Minibinder against the ribosome maturation factor RimM from Bdellovibrionales: mutations and predicted binding

The target is the ribosome maturation factor RimM from a Bdellovibrionales bacterium, possibly one domain of it.

Target sequence: MTTDGFIELGVVVKPHGFKGSFLVRSSAGEQSALRYIKNIYVGSSSSDAQPLSVTEAAWMPKGWKVSVNEIESEDAVDSIKGQSLFALRTDLQEPEANEFYVEDIVGLPVWDCDASRPIGNLMGVEPVSDRSIGGDRWWIRTQTGKEVAIPANARYVEEVNTKQGYIRLRNVGELC

Starting minibinder sequence: SMEEKIDEQLEKIYKEENLSEEEKERLRKVAYLILEYYPEQFEEVLNYYKNDPKNLKRMIEMMYREALKEYGLPEQ

Predicted complex (target, then binder):
């Protein structure tokens, strides 16, 4: 079974409280589809995932607090601990111009537009709560194996092309 | 030679991806066009992604679009 119709939202970490709410770690942080989505799917893979109906989702410093109709006890949350949450791509709103689902961009090759050369691959996104520091931090592994952090804002990110599978950056020589 | 290196790496892409014969022919033409316009940069890409054919193909497509834009070339 393929995951073409699904996107991963995050991982169930642990119960939150005694009434079946649970904490979800999402690499998209506060901008996750969890902020608006009504239908999610829980499982170890998208092919085995079972539907859940979201009744509440709230962003917290430790992740998303999620409640669903189908889970009403701490014990029931324990049975899904460590599993992933998925959403149908058709249930997603179009992202704002500078929003990306982390699942779609991690692993992509990265190009330096100013130097006309490869930089490396995107390893991950470190969400930030204070946007005044220039946006989420993107970690890139270079061809020498070093990891460098790029603030993901318009000064540095020229293009993210999830259909073709690449990222183009500018002004990266300013970062040390 | 660079042509032998390119063809060797393209073969890895063919095994990894389910490309039609038309798609294979197109990708080879694109790779040789990139060699013409970005020889040093393409060598870096081939070396860096030599064990990563999926991302090599992605970078080939990106470099092709850059070449079309920068040099005003017709699309293949």
């Amino acid at each position: 079974m393929t995951t073409d119709g699904f996107i991963e939202l995050g991982v169930v970490v642990k119960p939150h409280g005694f009434k079946g709410s649970f904490l979800v770690r999402s690499s998209a942080g506060e901008q996750s589809a969890l902020r608006y989505i009504k239908n999610i799917y829980v499982g170890s893979s998208s092919s085995d995932a079972q539907p859940l109906s979201v009744t509440e989702a709230a962003w917290m410093p430790k992740g998303w607090k999620v409640s669903v109709n189908e889970i009403e006890s701490e014990d029931a949350v324990d049975s899904i601990k460590g599993q992933s949450l998925f959403a149908l791509r058709t249930d997603l709103q179009e992202p704002e111009a500078n929003e990306f689902y982390v699942e779609d961009i991690v692993g992509l090759p990265v190009w330096d537009c100013d130097a006309s050369r490869p930089i490396g691959n995107l390893m991950g996104v470190e969400p930030v709560s204070d946007r005044s520091i220039g946006g989420d931090r993107w970690w890139i592994r270079t061809q020498t194996g070093k990891e460098v952090a790029i603030p993901a804002n318009a000064r540095y990110v020229e293009e993210v092309n999830t259909k073709q599978g690449y990222i183009r950056l500018r002004n990266v020589g300013e970062l040390c | 030679s660079m042509e032998e290196k390119i063809d060797e790496q393209l073969e890895k892409i063919y095994k990894e991806e389910n490309l039609s014969e038309e798609e294979k022919e197109r990708l080879r033409k694109v790779a040789y066009l990139i060699l013409e316009y970005y020889p040093e940069q393409f060598e870096e890409v081939l070396n860096y992604y030599k064990n990563d054919p999926k991302n090599l193909k992605r970078m080939i497509e990106m470099m092709y679009r850059e070449a079309l834009k920068e040099y005003g070339l017709p699309e293949q």

Everything reported here, structures and outcomes alike, is a computed prediction of how binding changes, not a measurement.

The first variant changed the starting design, which was the parent sequence at this point, at two places in helix 4: Met62 to Gly and Arg65 to Glu. It scored far below the parent. Met62 had rested against the target's Trp111, Tyr166 and Arg168, and Gly62 kept only slight contact with the last two. Arg65 had hydrogen-bonded to the target's Tyr166, whereas Glu65 sat near the target's Glu159, a residue of the same charge. Lost side-chain bulk and charge repulsion probably both hurt, but the pair cannot be separated. The parent sequence stayed as it was.

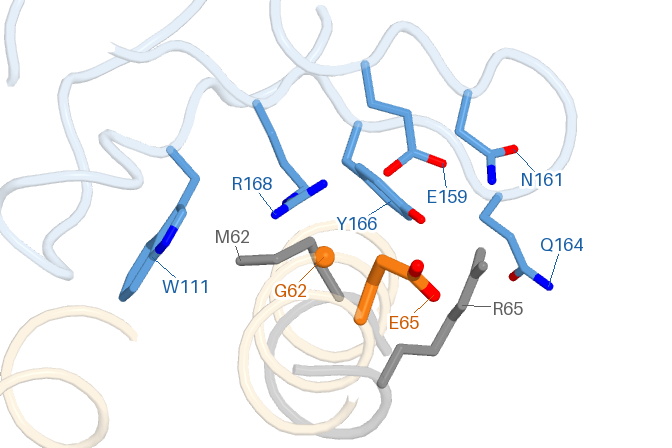
Met62 to Gly and Arg65 to Glu, with the old side chains in gray, the new ones in orange and the target's residues, including Trp111, Glu159, Tyr166 and Arg168, in blue. These views use one predicted model apiece and draw its polar contacts as dashes; some don't hold up in repeat predictions, and the text doesn't count them.

The next variant carried one mutation in helix 3, Gln41 to Val. It was predicted to be tolerated, with a score about equal to the parent's. Gln41 had lain against the target's Trp111, and Val41 did the same while also reaching Arg117. The similar contacts probably account for the similar score. The mutation was not carried forward.

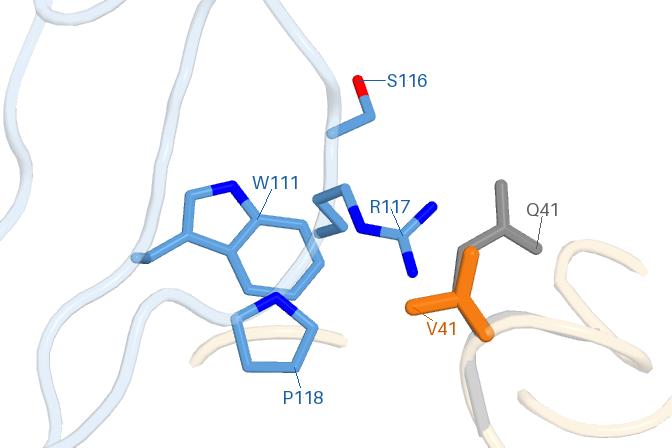
Gln41 to Val, with the old binder laid onto the new pose, beside the target's Trp111, Ser116, Arg117 and Pro118.

Two helix 4 mutations were then combined, Glu61 to Phe and Ala67 to Leu. This variant scored above the parent, and both mutations were carried forward. The contacts explain little of the gain. Neither old residue had a lasting contact with the target. Phe61 only brushed the target's Gln164, and Leu67 touched nothing. Small shifts appeared elsewhere, such as Val45 of the binder now meeting the target's Trp111. Which mutation helped is unknown.

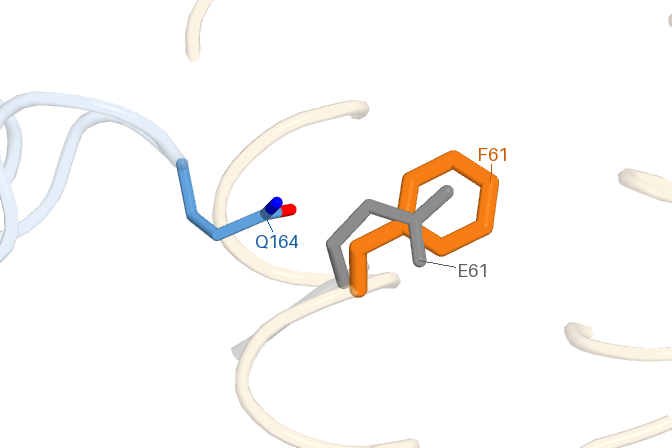
Glu61 to Phe, beside the target's Gln164.

In the following variant, Tyr49 in helix 3 became His. The mutation was predicted to be highly damaging. Tyr49 had rested against the target's Pro109 and Pro118, and its side chain had hydrogen-bonded to the backbone of Gly120. His49 lost that hydrogen bond and had only light contact with Pro109 and Asn121. The smaller, more polar ring was probably a poorer match for the prolines. Tyr49 was kept.

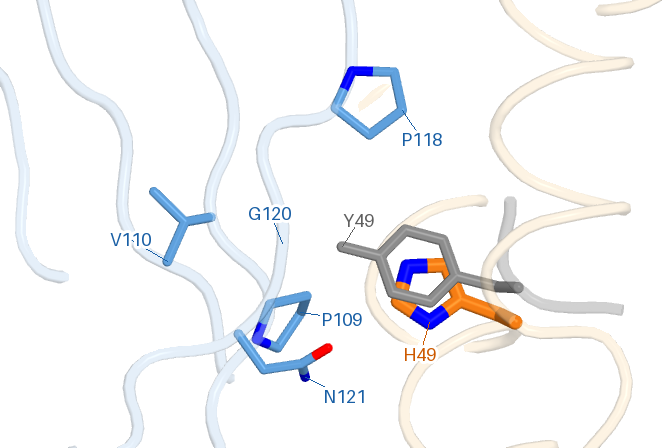
Tyr49 to His, beside the target's Pro109, Val110, Pro118, Gly120 and Asn121.

Another helix 4 pair followed: Asn55 to Gln, together with Leu67 back to Ala. Predicted affinity decreased sharply. Gln55 still hydrogen-bonded to the backbone of the target's Gly107, as Asn55 had, but it no longer rested against Pro109. Position 67 had no target contact before or after. The longer Gln side chain may fit less well beside Pro109, though this variant alone could not show which mutation was responsible. The parent sequence kept Asn55 and Leu67.

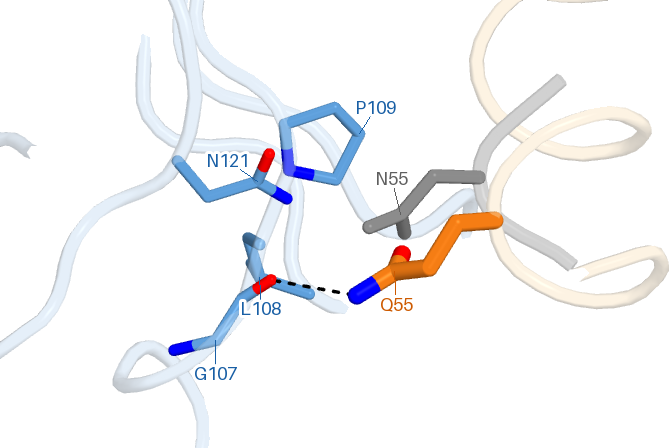
Asn55 to Gln, from the variant that also changed residue 67, beside the target's Gly107, Leu108, Pro109 and Asn121.

Arg58 in helix 4 was next changed to Ala. The score was about the same as the parent's, so the mutation was predicted to be tolerated. Arg58 had lain against the target's Pro109 and Gly165, with no salt bridge or hydrogen bond. Ala58 made only faint contact with those two residues, Gln164 and Tyr166. The Arg's charge was apparently doing little here. The parent sequence was unchanged.

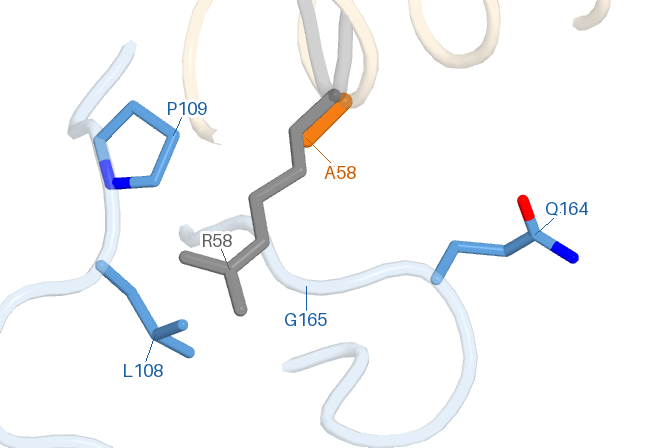
Arg58 to Ala, beside the target's Leu108, Pro109, Gln164 and Gly165.

Asn55 to Gln was then tried by itself, with Leu67 in place. It again scored far below the parent, so this mutation was enough to cause a large predicted loss. As before, the hydrogen bond to the backbone of Gly107 survived and the contact with Pro109 did not. Tyr48 of the binder also lost its hydrogen bonds to the backbones of the target's Ile119 and Gln143. One extra carbon group in the side chain was probably too much at this site. Asn55 stayed.

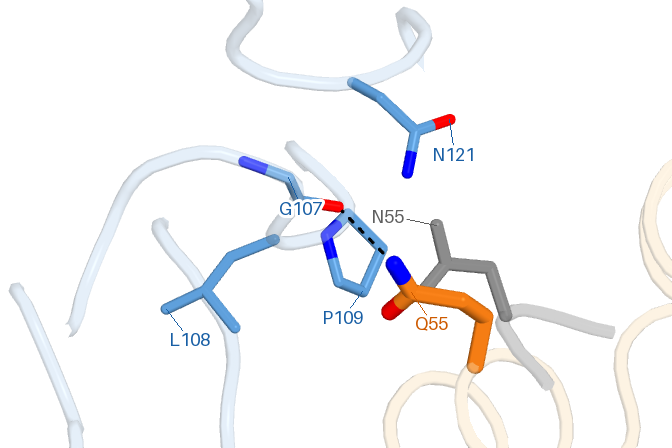
Asn55 to Gln as a single mutation, beside the target's Gly107, Leu108, Pro109 and Asn121.

A helix 3 variant combined Glu44 to Tyr with Val45 to Asn. It was predicted to be severely damaging. In the parent, Glu44 had touched the target's Arg117 and Pro118 and formed a salt bridge with Arg117, while Val45 had rested against Trp111 and Pro118. The model gave no reliable placement for the new side chains, so contacts cannot explain the loss or divide it between the mutations. Neither was kept.

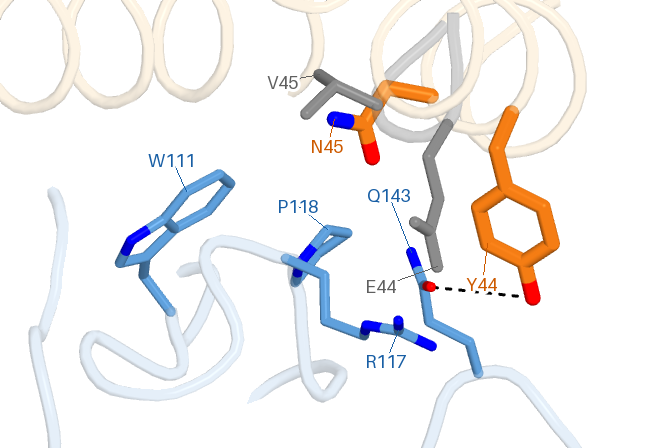
Glu44 to Tyr and Val45 to Asn, beside the target's Trp111, Arg117, Pro118 and Gln143.

Gln41 was revisited, this time as Leu. The variant scored below the parent. Gln41 had only grazed the target's Ser116, while Leu41 rested against Arg117. Elsewhere, Glu44 lost its contacts with Arg117 and Pro118, and Val45 lost Trp111. Greasiness alone is not a sufficient explanation, since Val had been tolerated here in the starting design, and the contacts do not settle the matter. Gln41 remained.

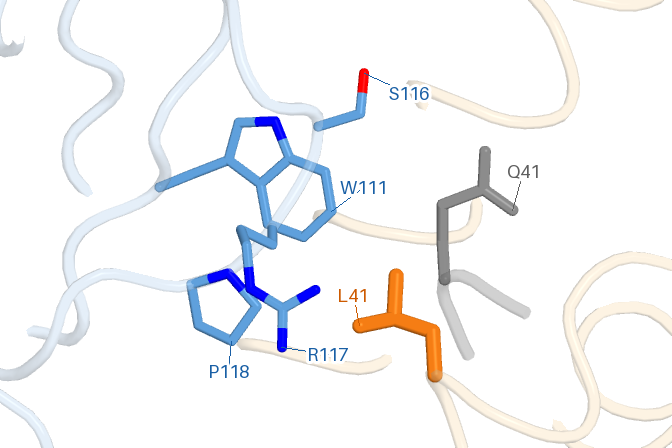
Gln41 to Leu, beside the target's Trp111, Ser116, Arg117 and Pro118.

Asn55 to Lys and Met59 to Gln, both in helix 4, were tested together. Predicted affinity again decreased by a large margin. Asn55 had hydrogen-bonded to the backbone of Gly107 and touched Pro109. Met59 had rested against Pro109 and Tyr166. No trustworthy pose was modelled for the variant, so its new contacts are unknown. Asn55 had already proved sensitive to a milder change, but the share owed to Met59 is unclear. Both original residues stayed.

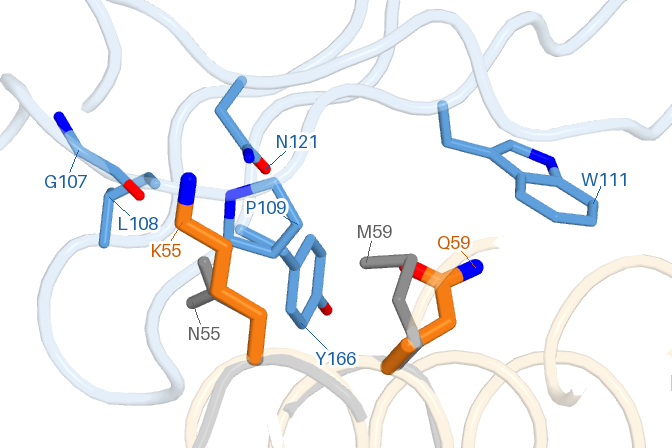
Asn55 to Lys and Met59 to Gln, with the variant laid onto the earlier design's pose, beside the target's Gly107, Leu108, Pro109, Trp111, Asn121 and Tyr166.

The next pair was Tyr48 to Asn in helix 3 and Met59 to Val in helix 4. This variant scored far below the parent. Tyr48 had touched Pro118, Ile119, Gly120 and Gln143 of the target and hydrogen-bonded to the backbones of the last three. Asn48 kept only Gln143, with a hydrogen bond. Val59 held on to Pro109 but lost Tyr166. The binder also shifted in its modelled pose. Smaller side chains probably gave up useful contact, but the two effects cannot be separated. Neither mutation was carried forward.

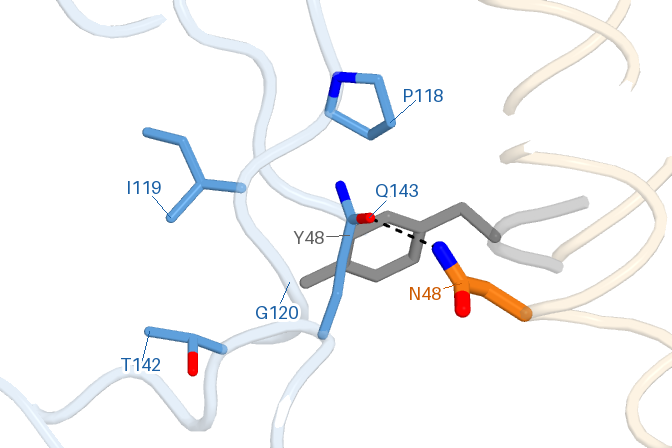
Tyr48 to Asn, beside the target's Pro118, Ile119, Gly120, Thr142 and Gln143.

Val45 to Ala was paired with Arg65 to Lys. The result was close to neutral, with a score about level with the parent's. Ala45 lost Val45's contact with Trp111 and kept only a light one with Pro118. Lys65 formed a salt bridge with the target's Glu159 and a hydrogen bond to Tyr166, where Arg65 had made only glancing contacts. A loss at one site may have offset a gain at the other, but that is a guess. The parent sequence did not change.

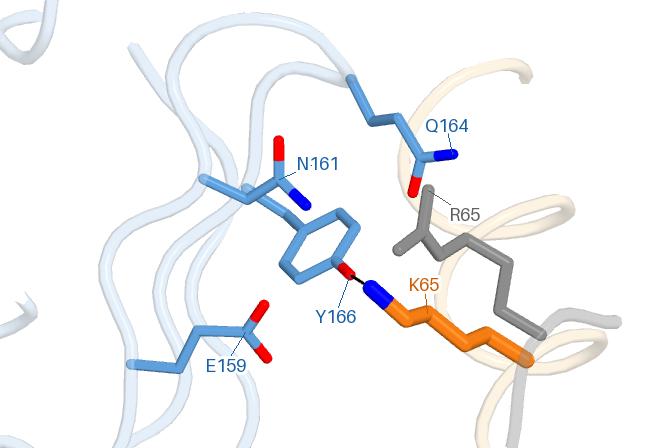
Arg65 to Lys, beside the target's Glu159, Asn161, Gln164 and Tyr166.

A further variant carried Asn47 to Ser and Met59 to Phe. It was predicted to be damaging. Residue 47 had no lasting target contact in either form. Phe59 kept Met59's contacts with Pro109 and Tyr166 and added Val110, Trp111 and Pro118. The contacts therefore do not explain the lower score, and a longer list of them was no guarantee of better predicted binding. Both mutations were dropped.

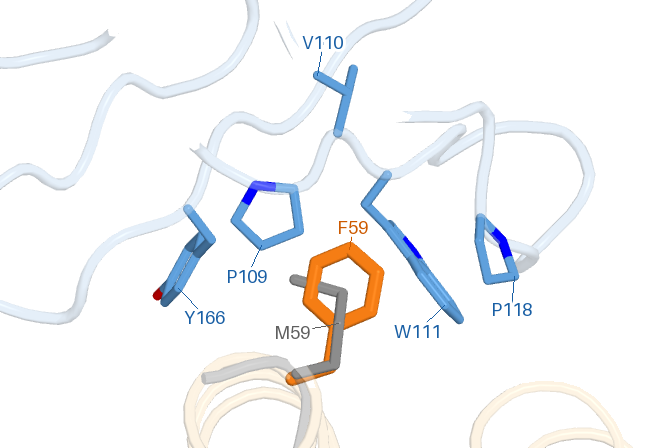
Met59 to Phe, beside the target's Pro109, Val110, Trp111, Pro118 and Tyr166.

Glu44 was then changed to Gln, alone. The mutation was predicted to be tolerated, with essentially no change in score. Gln44 has no charge, so the salt bridge with the target's Arg117 was gone, and only slight contact with Arg117 and Pro118 remained. That salt bridge probably contributed little to the prediction. Glu44 stayed in the parent.

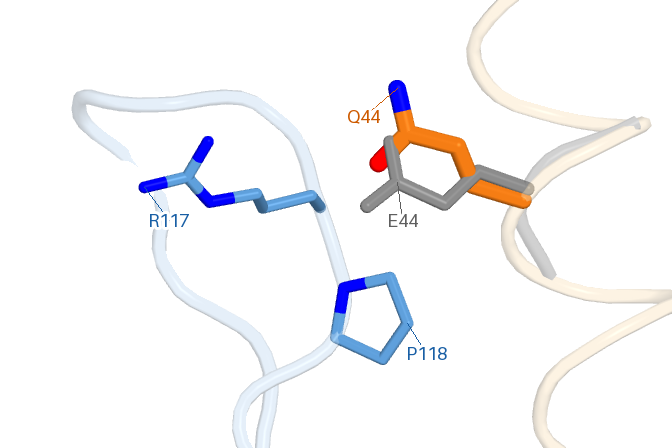
Glu44 to Gln, beside the target's Arg117 and Pro118.

In helix 4, Glu66 was shortened to Asp. The mutation was predicted to be advantageous, and it was carried forward. Glu66 had formed a salt bridge with the target's Arg168 but had also sat near Glu159, which has the same charge. Asp66 kept the salt bridge and was no longer close to Glu159. Relief from that repulsion is a likely reason for the gain.

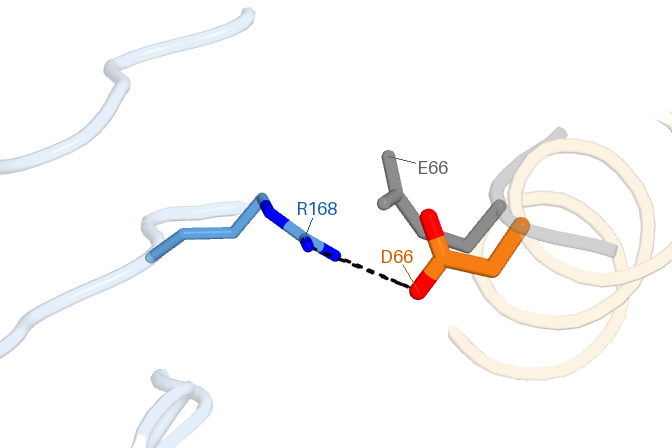
Glu66 to Asp, beside the target's Arg168.

The new Asp66 was next replaced by Phe. This variant scored below the parent. Phe66 still rested against the target's Arg168, but, being uncharged, it could not form the salt bridge. Arg65 of the binder also lost its contact with Tyr166. Losing the charge pair probably mattered most. Asp66 was retained.

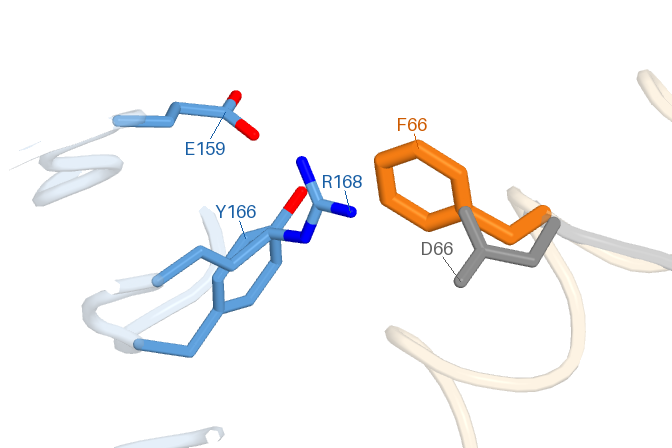
Asp66 to Phe, beside the target's Glu159, Tyr166 and Arg168.

Val45 to Phe and Asn55 to Leu were then introduced together. The combination was predicted to be very damaging. Val45 had rested against Trp111 and Pro118, and Asn55 had hydrogen-bonded to the backbone of Gly107 beside Pro109. The model could not place the variant with confidence. Leu55 has no polar group in its side chain to replace that hydrogen bond, which may be part of the cause, but the effect of Phe45 is unknown. Neither mutation was kept.

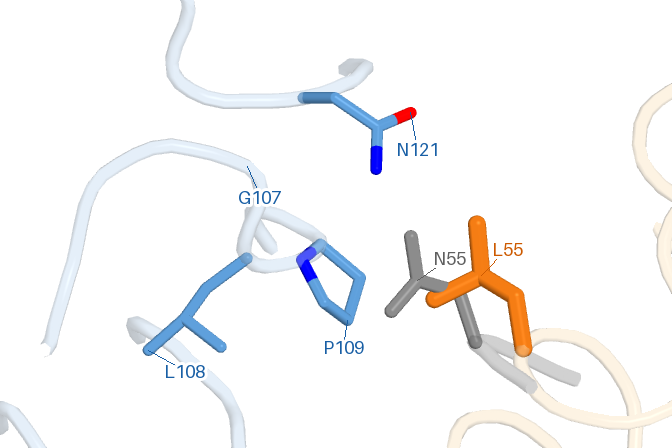
Asn55 to Leu, beside the target's Gly107, Leu108, Pro109 and Asn121.

Glu44 to Asn and Tyr48 to Thr, both in helix 3, were tried as a pair. The variant scored above the parent, and both mutations were carried forward. Asn44 still touched Pro118 but gave up the salt bridge with Arg117. Thr48 kept Pro118 and Gln143, with a hydrogen bond to Gln143, but lost Tyr48's hydrogen bonds to the backbones of Ile119, Gly120 and Gln143. Meanwhile, Tyr49 gained a hydrogen bond to the backbone of Val110. The smaller side chains may have let Tyr49 settle better, though neither mutation can be credited alone.

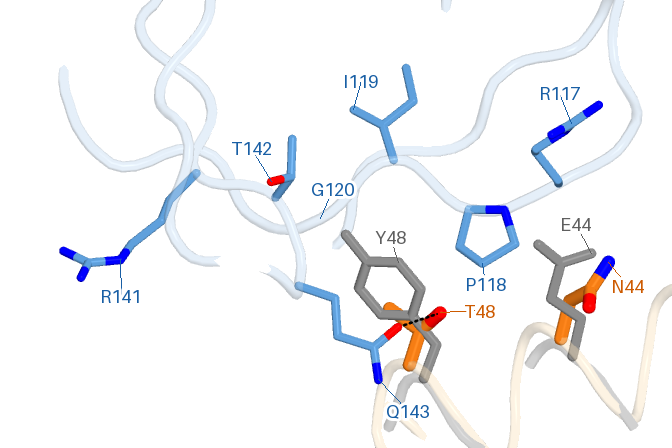
Glu44 to Asn and Tyr48 to Thr, beside the target's Arg117, Pro118, Ile119, Gly120, Arg141, Thr142 and Gln143.

This last variant was the best overall, and its score was far above that of the starting design. It carried Glu44 to Asn, Tyr48 to Thr, Glu61 to Phe, Glu66 to Asp and Ala67 to Leu.

Final minibinder sequence: SMEEKIDEQLEKIYKEENLSEEEKERLRKVAYLILEYYPEQFENVLNTYKNDPKNLKRMIFMMYRDLLKEYGLPEQ

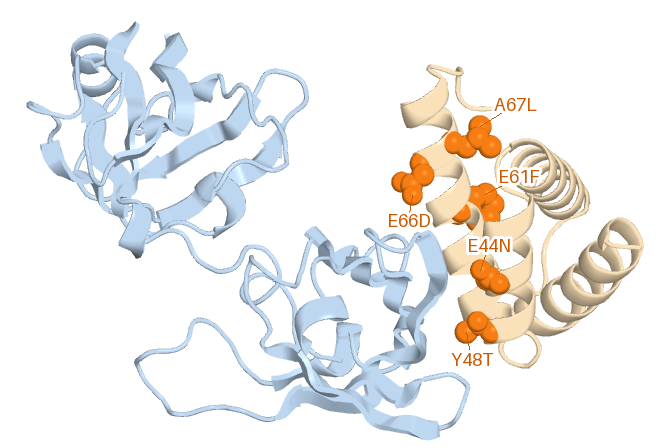
The whole final complex, with the target in pale blue, the binder in pale orange and the side chains that differ from the start shown as orange spheres.

For this target, the predictions favor a binder whose helices 3 and 4 cover the surface around Pro109, Trp111, Pro118 and Tyr166. Asn55 is the clearest requirement: a short polar side chain that hydrogen-bonds to the backbone of Gly107 while touching Pro109. Gln alone was heavily penalized there, and the variants with Lys or Leu also fell far, though each carried a second mutation. Position 49 wants the large aromatic Tyr, which meets the prolines and hydrogen-bonds to the target's backbone; His should be avoided.

Met59 and Met62 supply flexible, greasy contact. Every variant that changed either one scored lower, but always alongside another mutation, so the case for them is suggestive. At position 66, a short acidic side chain suits Arg168 without crowding Glu159, and Phe is a poor substitute. Position 65 appears to want a positive charge near Glu159: Lys was tolerated in a pair, while Glu was part of a very damaging one.

Other positions leave more room. Ala was tolerated at 58, as was Gln at 44, so neither Arg58's charge nor Glu44's salt bridge seems essential. Position 45 accepted Ala in a pair, while Asn and Phe appeared only in variants that fared badly. At 48, Thr worked alongside Asn44, whereas Asn failed alongside Val59. Position 41 tolerated Val in the starting design but not Leu in a later one, so greasy changes there need care. Phe61 and Leu67 are worth keeping as a pair, although their contacts do not show why.